# Nanobody substitutions against ATP synthase subunit delta

The site on ATP synthase subunit delta from Eubacteriales posed a mixed chemical problem: a binder had to accommodate charged helices, nonpolar patches and the backbone of a β-strand at once. All structures and binding effects were computed by structure prediction rather than measured.

Target sequence: MSLTAARYASALYQAGCTEDELRATAQLILENKPLMEALVSPAVRLEEKQAVLHRLPFASCPDRLMHFYELLAKKGRFALLADIVSEYHLLTLAAANQTVCVMRCAQMPDEAMVVDIAKAMCRRHGRAGVEMQVIVDPSLVGGFVLEIDGTTYNKSVSGQLHRLARRLQER

Starting nanobody: QVQLVESGGGLVQVGGSLRLSCVVSGSRFDFGSMGWYRQAPGKRREMVADISFAGSTNYAGSVKGRFTISRDNAKKTSYLQMNNVKPEDTGVYYCRLNFYPSYWGQGTQVTVSS

Predicted starting complex, target first:
């Protein structure tokens, strides 16, 4: 996540943009690869980018959100859109004392393992809840890596590995 | 309150297709990562596919290339398109917000017949 993306997300959050509005409008843009390429391209004039944004079939796009997209085009920051949406999501979770935990695994883990890790991470980080994002990364030789609240856990630590290995074997 | 309701299950022949839907009610959780899980008889519940709120997808190896997860954020709905189904795809399919404490749907039965 870039620090610049976090600043844009914070500005939207303070401006009162809802996550639903951002998510729905950003999804339309992010799912359309040619559109995204045009919006990030320095070869496309700013006026053309703005015209395209105003023609998009948004179900709801309040003026403050449209102005935000126009600002991203003007500043050449549309490449950050996915990161901005992710940072905004973290802000909404943090308001409820919740966070995201990314779990990179060599193989798809079973449900019991994911739940046990989520419980442990909530306790360790003092969170009321955690959204688990599982990524299968075959380039990992074995084990898994957790990222939560800016901290990375390599699960080779003997004490934590012993407790996690026991819970994994219960299923 | 947050509720997840699956639909679209049923009987399908080997090689056929089904589309499962999951509608989320409750604004708090309709923006998070959504997953589809399945449980075959006598087996543990396993993850099938996952999609982040920004659209990034992840698939179990056993379904990669045959199943497609998508989401419609305006309808607060996740879809699992199941193509070229096999007998081992038989089971109860659950929608989940990938969140602890967990929120699960009731499940929808998929039965693949030869």
């Amino acid at each position: 996540m870039s620090l610049t993306a976090a600043r844009y997300a914070s500005a939207l959050y303070q401006a009162g943009c809802t996550e639903d509005e951002l998510r729905a409008t950003a999804q339309l843009i992010l799912e359309n690869k040619p559109l995204m390429e045009a919006l990030v391209s320095p070869a496309v004039r700013l006026e053309e980018k703005q015209a395209v944004l105003h023609r998009l079939p948004f179900a709801s796009c309040p003026d403050r959100l449209m102005h935000f997209y126009e600002l991203l085009a003007k500043k050449g920051r549309f490449a950050l859109l996915a990161d901005i949406v992710s940072e905004y999501h973290l802000l909404t979770l943090a308001a409820a004392n919740q966070t995201v935990c990314v779990m990179r695994c060599a193989q798809m883990p079973d449900e019991a393992m994911v739940v046990d890790i989520a419980k442990a991470m909530c306790r360790r980080h003092g969170r009321a809840g955690v959204e688990m994002q599982v990524i299968v990364d075959p380039s990992l030789v074995g084990g898994f890596v957790l990222e939560i609240d800016g901290t990375t856990y390599n699960k080779s630590v003997s004490g934590q590995l012993h407790r996690l290995a026991r819970r994994l074997q219960e299923r | 309150q947050v509720q997840l309701v699956e639909s679209g299950g049923g009987l399908v022949q080997v090689g056929g297709s089904l589309r499962l839907s999951c509608v989320v009610s409750g604004s708090r959780f309709d923006f998070g990562s959504m997953g589809w899980y399945r449980q075959a008889p006598g087996k543990r519940r396993e993850m099938v596919a996952d999609i982040s709120f920004a659209g990034s997808t992840n698939y179990a190896g056993s379904v990669k290339g045959r199943f497609t997860i998508s989401r419609d954020n305006a309808k607060k709905t996740s879809y699992l398109q199941m193509n070229n189904v096999k007998p081992e795809d038989t089971g109860v399919y659950y929608c989940r917000l990938n969140f602890y404490p967990s929120y699960w749907g009731q499940g929808t039965q998929v039965t693949v017949s030869s």

Numbering is sequential along each chain, not by an antibody scheme. Substitutions always refer to the binder.

## 1. F31L, F53L and F99N

Three phenylalanines were replaced: Phe31 (CDR1), which lay against target Glu19, Arg23 and His89; Phe53 (CDR2), against target Arg23, Val85 and His89; and Phe99 (CDR3), against target Gln98 and Gly129 to Glu131. The resulting binder was predicted to grip the target far less firmly than the starting design. No reliable pose emerged, plausibly because three broad packing surfaces shrank together.

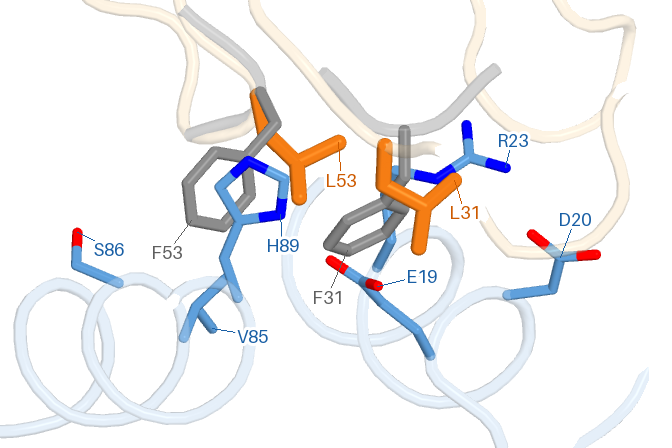
F31L and F53L overlaid on the earlier pose near target Glu19, Arg23 and His89, with old side chains gray, new ones orange and target residues blue. In every panel, a dashed line is a polar contact in that particular model; the text follows the consensus of the predictions, so the two can differ.

## 2. F53Y, N58M and R96F

Besides Phe53, this trial changed Asn58 (CDR2), which hydrogen-bonded to the backbone of target Val134, and Arg96 (CDR3), which grazed target Glu111 and Val115. The variant greatly underperformed the starting design in prediction. Its placement was uncertain. Methionine could not reproduce the asparagine's bond, although that loss was not tested alone.

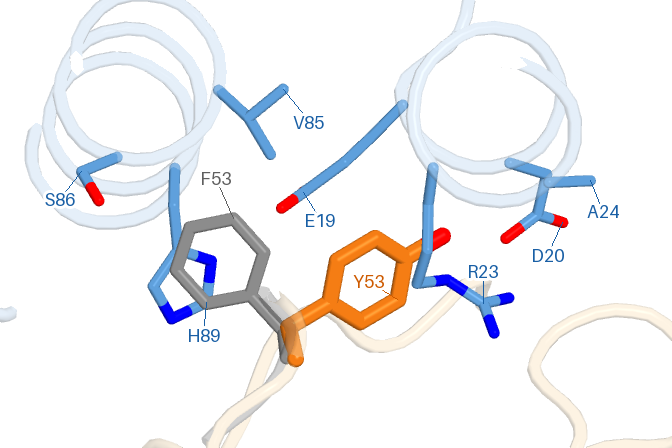
F53Y overlaid on the earlier pose near target Arg23, Val85 and His89.

## 3. F31I, F99L and Y100F

Phe31 and Phe99 became aliphatic, and Tyr100 (CDR3) lost its hydroxyl. That tyrosine had rested on target Ala118, Lys119 and Cys122 while pairing backbones with target Val130. The prediction was a much worse binder, with no dependable pose. Hydrophobicity alone apparently did not suffice across these positions.

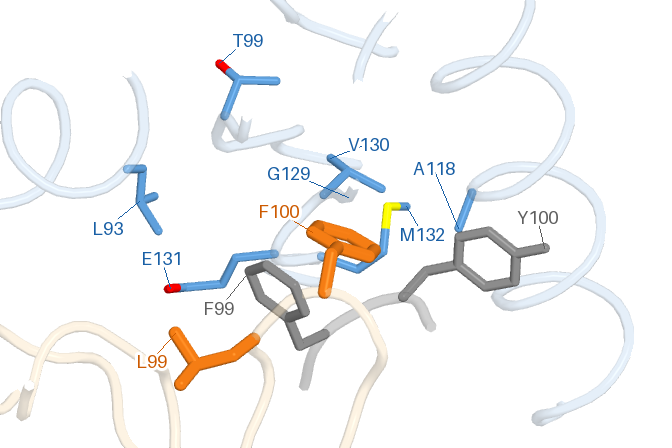
Y100F and F99L overlaid on the earlier pose near target Ala118, Val130 and Glu131.

## 4. N98R, F99G and Y100D

Binder Asn98 (CDR3) formed a backbone-to-backbone hydrogen bond with target Met132, next to the packing rings of Phe99 and Tyr100. With all three replaced, predicted affinity fell sharply. The binder could not be placed with confidence, perhaps because the loop had lost both rings that supported its strand pairing.

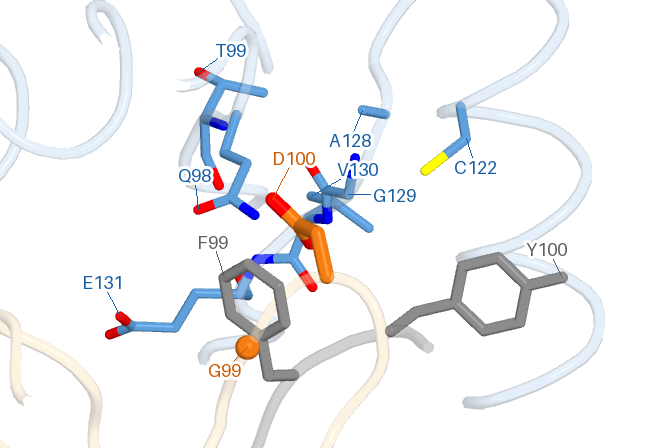
Y100D and F99G overlaid on the earlier pose near target Cys122, Val130 and Glu131.

## 5. Y100I

Here only Tyr100, which reached target Ala118, Lys119 and Cys122, was changed. Modelled binding was strongly diminished, and the pose was unreliable. A shorter, β-branched side chain probably could not cover that helical surface as tyrosine did.

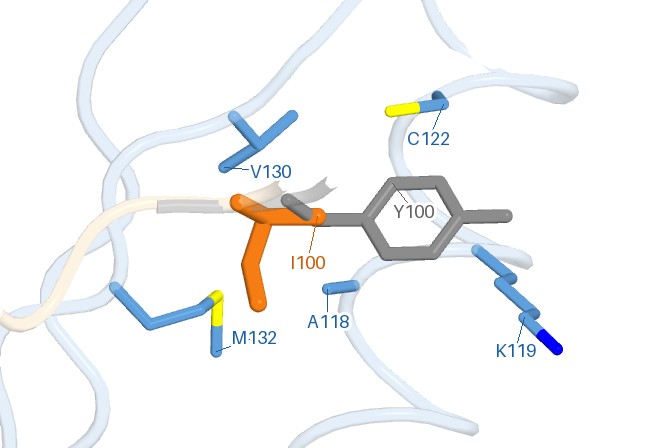
Y100I near target Ala118, Lys119 and Cys122.

## 6. F99N

This trial isolated the replacement of Phe99, which lay along target Gly129 to Glu131. The model estimated a large loss of binding and gave no trustworthy pose. A small amide seemed a poor substitute for a flat ring, and this substitution alone could have accounted for trial 1.

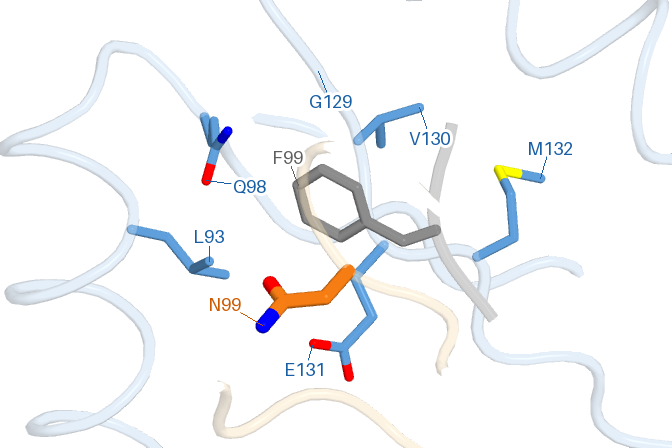
F99N overlaid on the earlier pose near target Gln98, Val130 and Glu131.

## 7. F53Y, N58D and F99G

Phe53, beside target His89, gained a hydroxyl; Asn58, bonded to target Val134, became acidic; and Phe99 lost its side chain. This binder was expected to hold the target far more weakly than the starting design. Its orientation was unresolved. Given trial 6, removal of the ring at position 99 was a likely contributor.

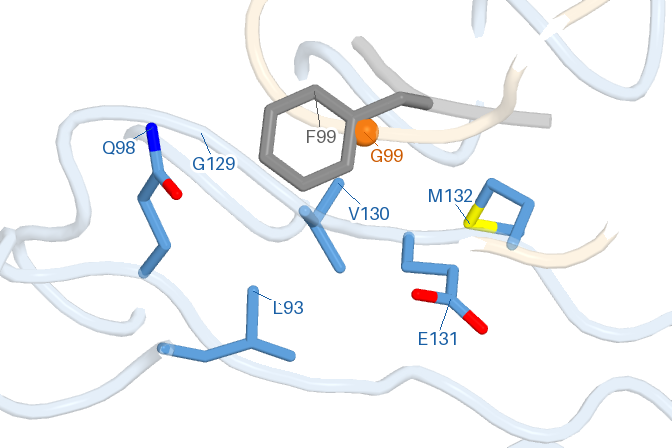
F99G overlaid on the earlier pose near target Gln98, Val130 and Glu131.

## 8. R28Y

Arg28 (CDR1) made only glancing contact with target Ala96 and Gln98. With tyrosine there, the binder far outperformed the starting design in prediction and became the best design so far. Tyr28 itself made no stable target contact, while binder Phe31 left target His89 and gained a hydrogen bond from its backbone to target Arg23. CDR1 may have settled differently, but the contacts did not explain so large a gain.

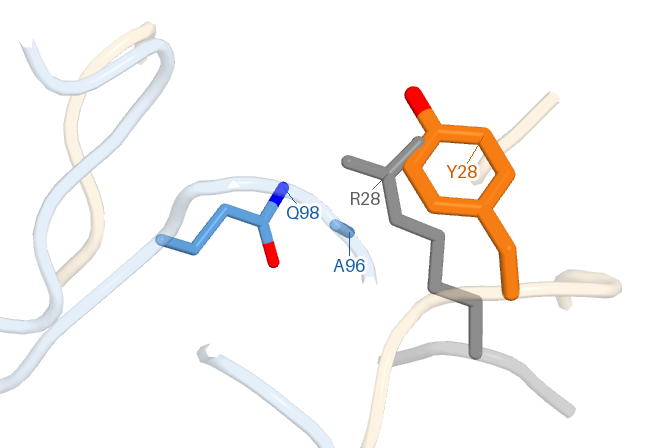
R28Y near target Ala96 and Gln98.

## 9. D30E, F99G and Y100L

In the R28Y design, Asp30 (CDR1) sat near the like-charged target Glu19, Phe99 still lined the strand, and Tyr100 also reached target Val115. Replacing all three gave a much worse predicted binder than the best design so far. No credible pose remained, probably reflecting the loss of both CDR3 rings, while glutamate kept the unfavorable charge.

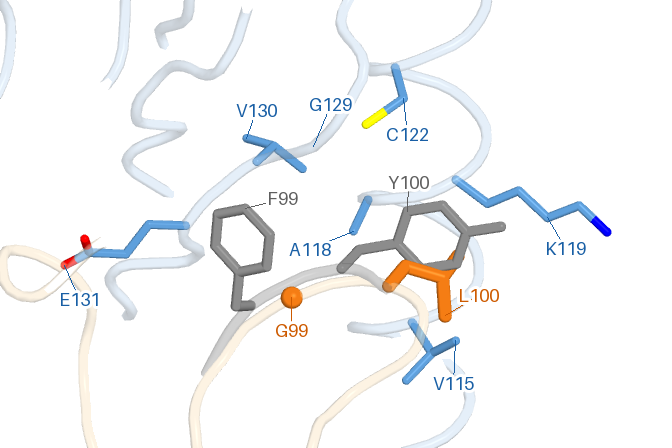
Y100L and F99G overlaid on the earlier pose near target Val115, Ala118 and Glu131.

## 10. N98S, Y100F and P101R

Binder Asn98 and Tyr100 paired with the backbone of target Met132 and Val130, whereas Pro101 (CDR3) only brushed target Ala128 and Gly129. With these substitutions, computed affinity dropped steeply and the pose became uncertain. The tyrosine hydroxyl or proline's rigidity may have mattered, but their effects could not be separated.

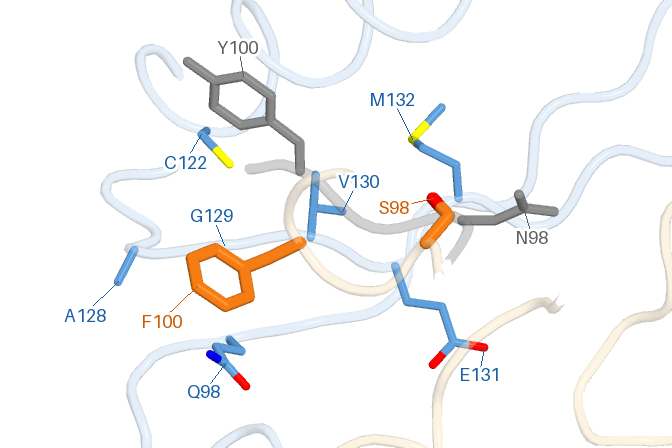
Y100F and N98S overlaid on the earlier pose near target Cys122, Val130 and Met132.

## 11. F31D, F53H and P101L

This trial altered Phe31, whose backbone bonded to target Arg23, along with Phe53, against target Val85 and His89, and the peripheral Pro101. Predicted binding was greatly diminished. No pose was well supported; possible causes included an added acid near target Glu19 and a more polar ring at position 53.

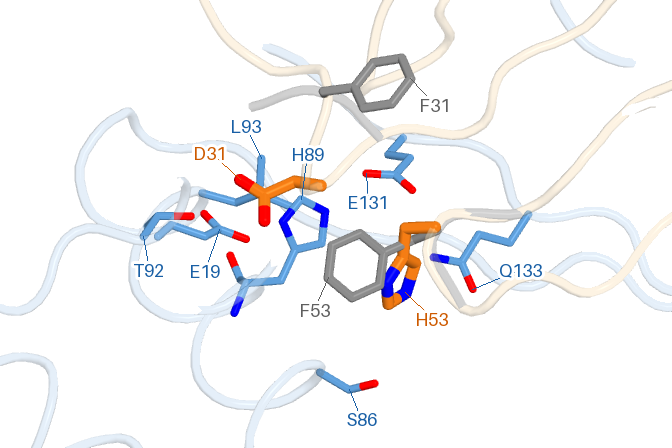
F53H and F31D overlaid on the earlier pose near target Glu19, Ser86 and His89.

## 12. D50H and N98T

Asp50 (CDR2) scarcely reached target Met108, and binder Asn98 held target Met132 through its backbone alone. The model estimated that the pair boosted binding, and both were carried forward.

His50 packed against target Gln133 and Val134 and hydrogen-bonded to the latter's backbone. Thr98 kept the backbone pairing and added packing and a side-chain bond to the Met132 backbone. Binder Ser52 and Asn58 gained contacts with target Gln133, Ile135 and Val136, although Asn58 left target Met108 and Tyr100 left target Val115. Fuller engagement of the strand was the likely benefit, with neither substitution isolated.

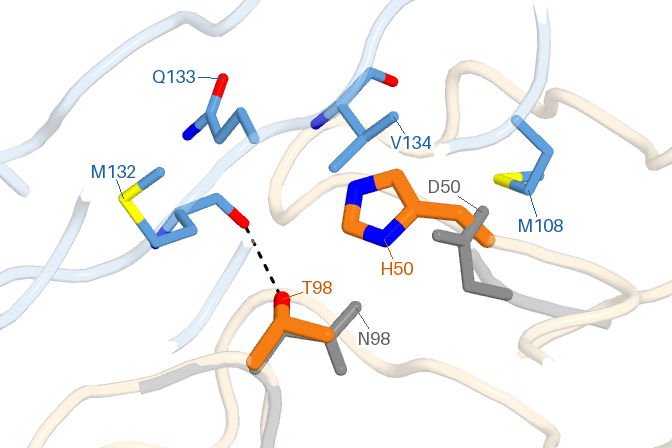
N98T and D50H near target Met108, Met132, Gln133 and Val134.

## 13. N58S, T98E and F99Y

Asn58 now bonded to the backbone of target Val134 and Val136, Thr98 engaged target Met132, and Phe99 lay along target Gly129 to Glu131. The substitutions yielded a binder predicted to grip more firmly than the best design so far, and all three were kept.

Tyr99 packed against target Leu93 and Glu131 and hydrogen-bonded to Glu131. Ser58 retained the bond to Val134 but not to Val136. Glu98 kept the backbone pairing and packing with Met132 but lost the side-chain bond, and binder Arg96 lost a salt bridge to target Glu111. A ring that could also donate a hydrogen bond may have outweighed these losses, though it was not tested alone.

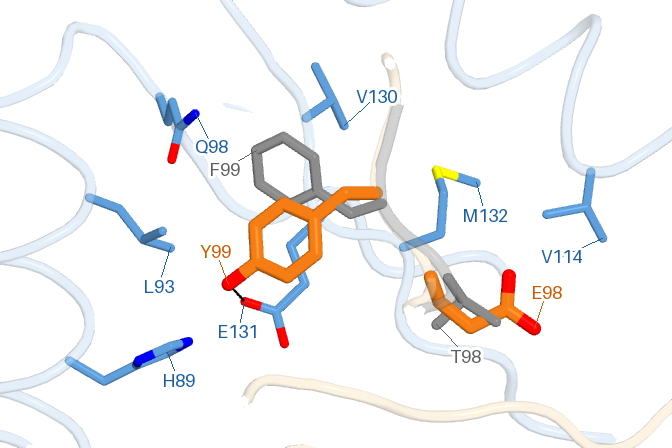
F99Y and T98E near target Leu93, Glu131 and Met132.

## 14. H50N, F53M and Y99F

His50 engaged target Gln133 and Val134, Phe53 now rested on target Ser86 and His89, and Tyr99 bonded to target Glu131. In prediction, the variant fell far short of the best design so far and lacked a settled pose. Two rings and a hydroxyl were lost together; since Phe99 had served in earlier designs, its return was probably not the whole cause.

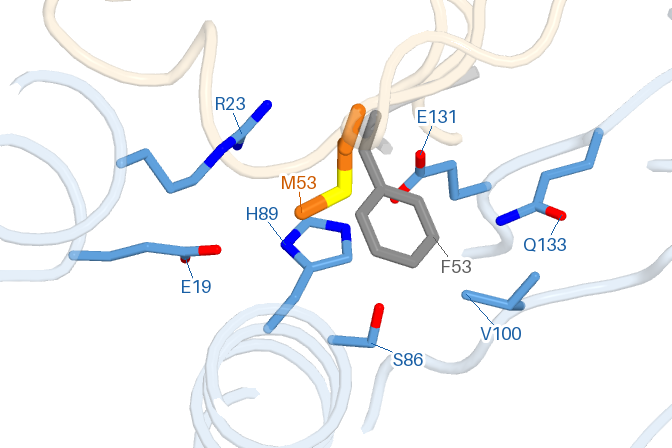
F53M overlaid on the earlier pose near target Arg23, Ser86 and His89.

## 15. D30Y, E98W and Y99K

Asp30 formed a salt bridge with target Arg23, Glu98 paired with target Met132, and Tyr99 covered target Leu93 and Glu131. The modelled result was a much worse binder.

The pose shifted. Trp98 kept the backbone pairing and reached target Met108, Val114 and Val134, and Tyr30 met target Glu131, but Lys99 hardly engaged the strand. Binder Phe31 lost its bond to target Arg23, and Ser33 (CDR1) lost its bonds to target Glu131. The new packing apparently could not repay the lost ring and polar contacts.

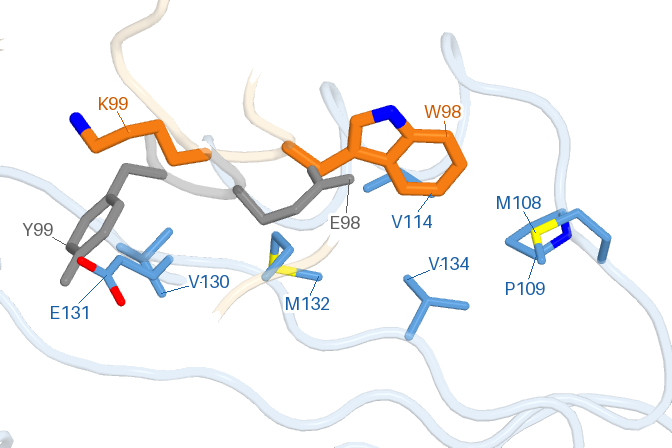
E98W and Y99K near target Met108, Val114, Glu131 and Met132.

## 16. D30S, S33N and P101V

Asp30 bridged to target Arg23, Ser33 bonded to target Glu131 through both backbone and side chain, and Pro101 lay at the interface's edge. Where these were replaced, expected affinity fell markedly, leaving no convincing pose. Serine could not form the salt bridge, and asparagine may have been too large at position 33.

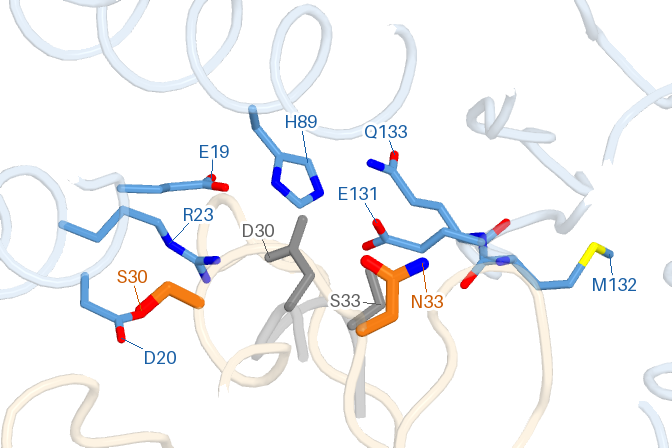
D30S and S33N overlaid on the earlier pose near target Glu19, Arg23 and Glu131.

## 17. F53L, E98Q and Y100N

The residues examined were Phe53, against target Ser86 and His89; Glu98, against target Met132; and Tyr100, against target Ala118, Lys119 and Cys122. Computed binding was severely diminished, and the placement was doubtful. Because position 98 had accepted several polar residues, the two lost rings were the likelier cause.

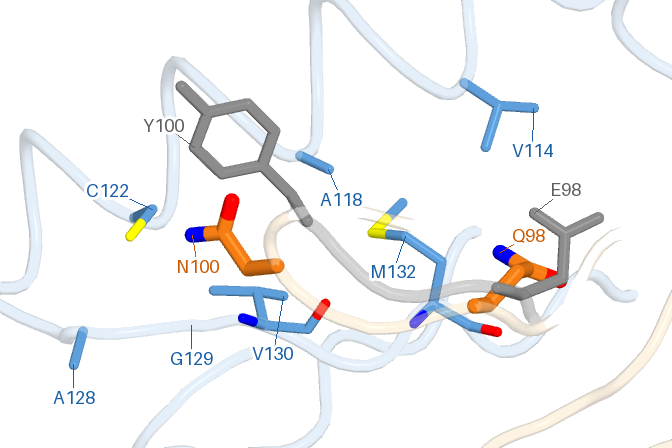
Y100N and E98Q overlaid on the earlier pose near target Ala118, Cys122 and Met132.

## What the predictions favored

The best design overall came from trial 13 and carried R28Y, D50H, N58S, N98E and F99Y. Its interface was modelled with confidence, and it was predicted to bind far better than the starting nanobody.

Final sequence: QVQLVESGGGLVQVGGSLRLSCVVSGSYFDFGSMGWYRQAPGKRREMVAHISFAGSTSYAGSVKGRFTISRDNAKKTSYLQMNNVKPEDTGVYYCRLEYYPSYWGQGTQVTVSS

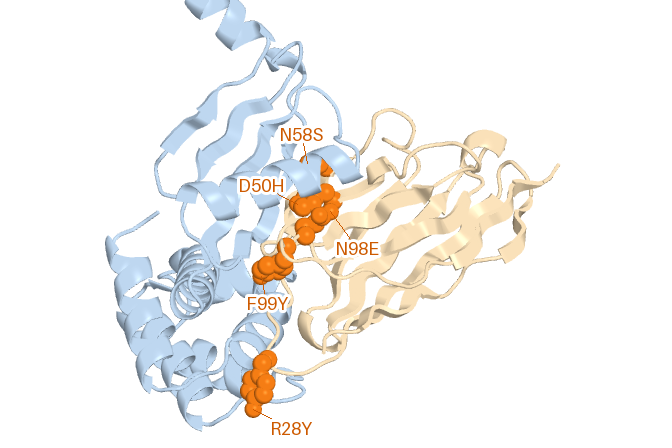
The final complex, with the target pale blue, the binder pale orange and side chains differing from the start as orange spheres.

The predictions favored a binder that followed the target strand from Val130 to Val136. Binder positions 98 and 100 paired with its backbone, supported by polar side chains at 33, 50 and 58: serine, histidine and serine in the best design. Position 99 suited an aromatic ring, with tyrosine adding a bond to target Glu131, and position 100 suited tyrosine against the helix bearing target Ala118 and Cys122. Tyrosine was favored over arginine at 28 for reasons that remained unclear.

Around this core, binder Phe53 covered target His89 and framework Met47 met target Met108. Binder Asp30, Arg44, Arg45 and Lys76 complemented the charges of target Arg23, Asp110, Glu111 and Asp20, respectively.

The predictions argued most directly against asparagine at 99 and isoleucine at 100, and more broadly against giving up either ring. Every variant that replaced Asp30, Phe31, Ser33, Phe53 or Pro101 also fared badly, but those residues were changed only in combinations, so the case for keeping each was weaker.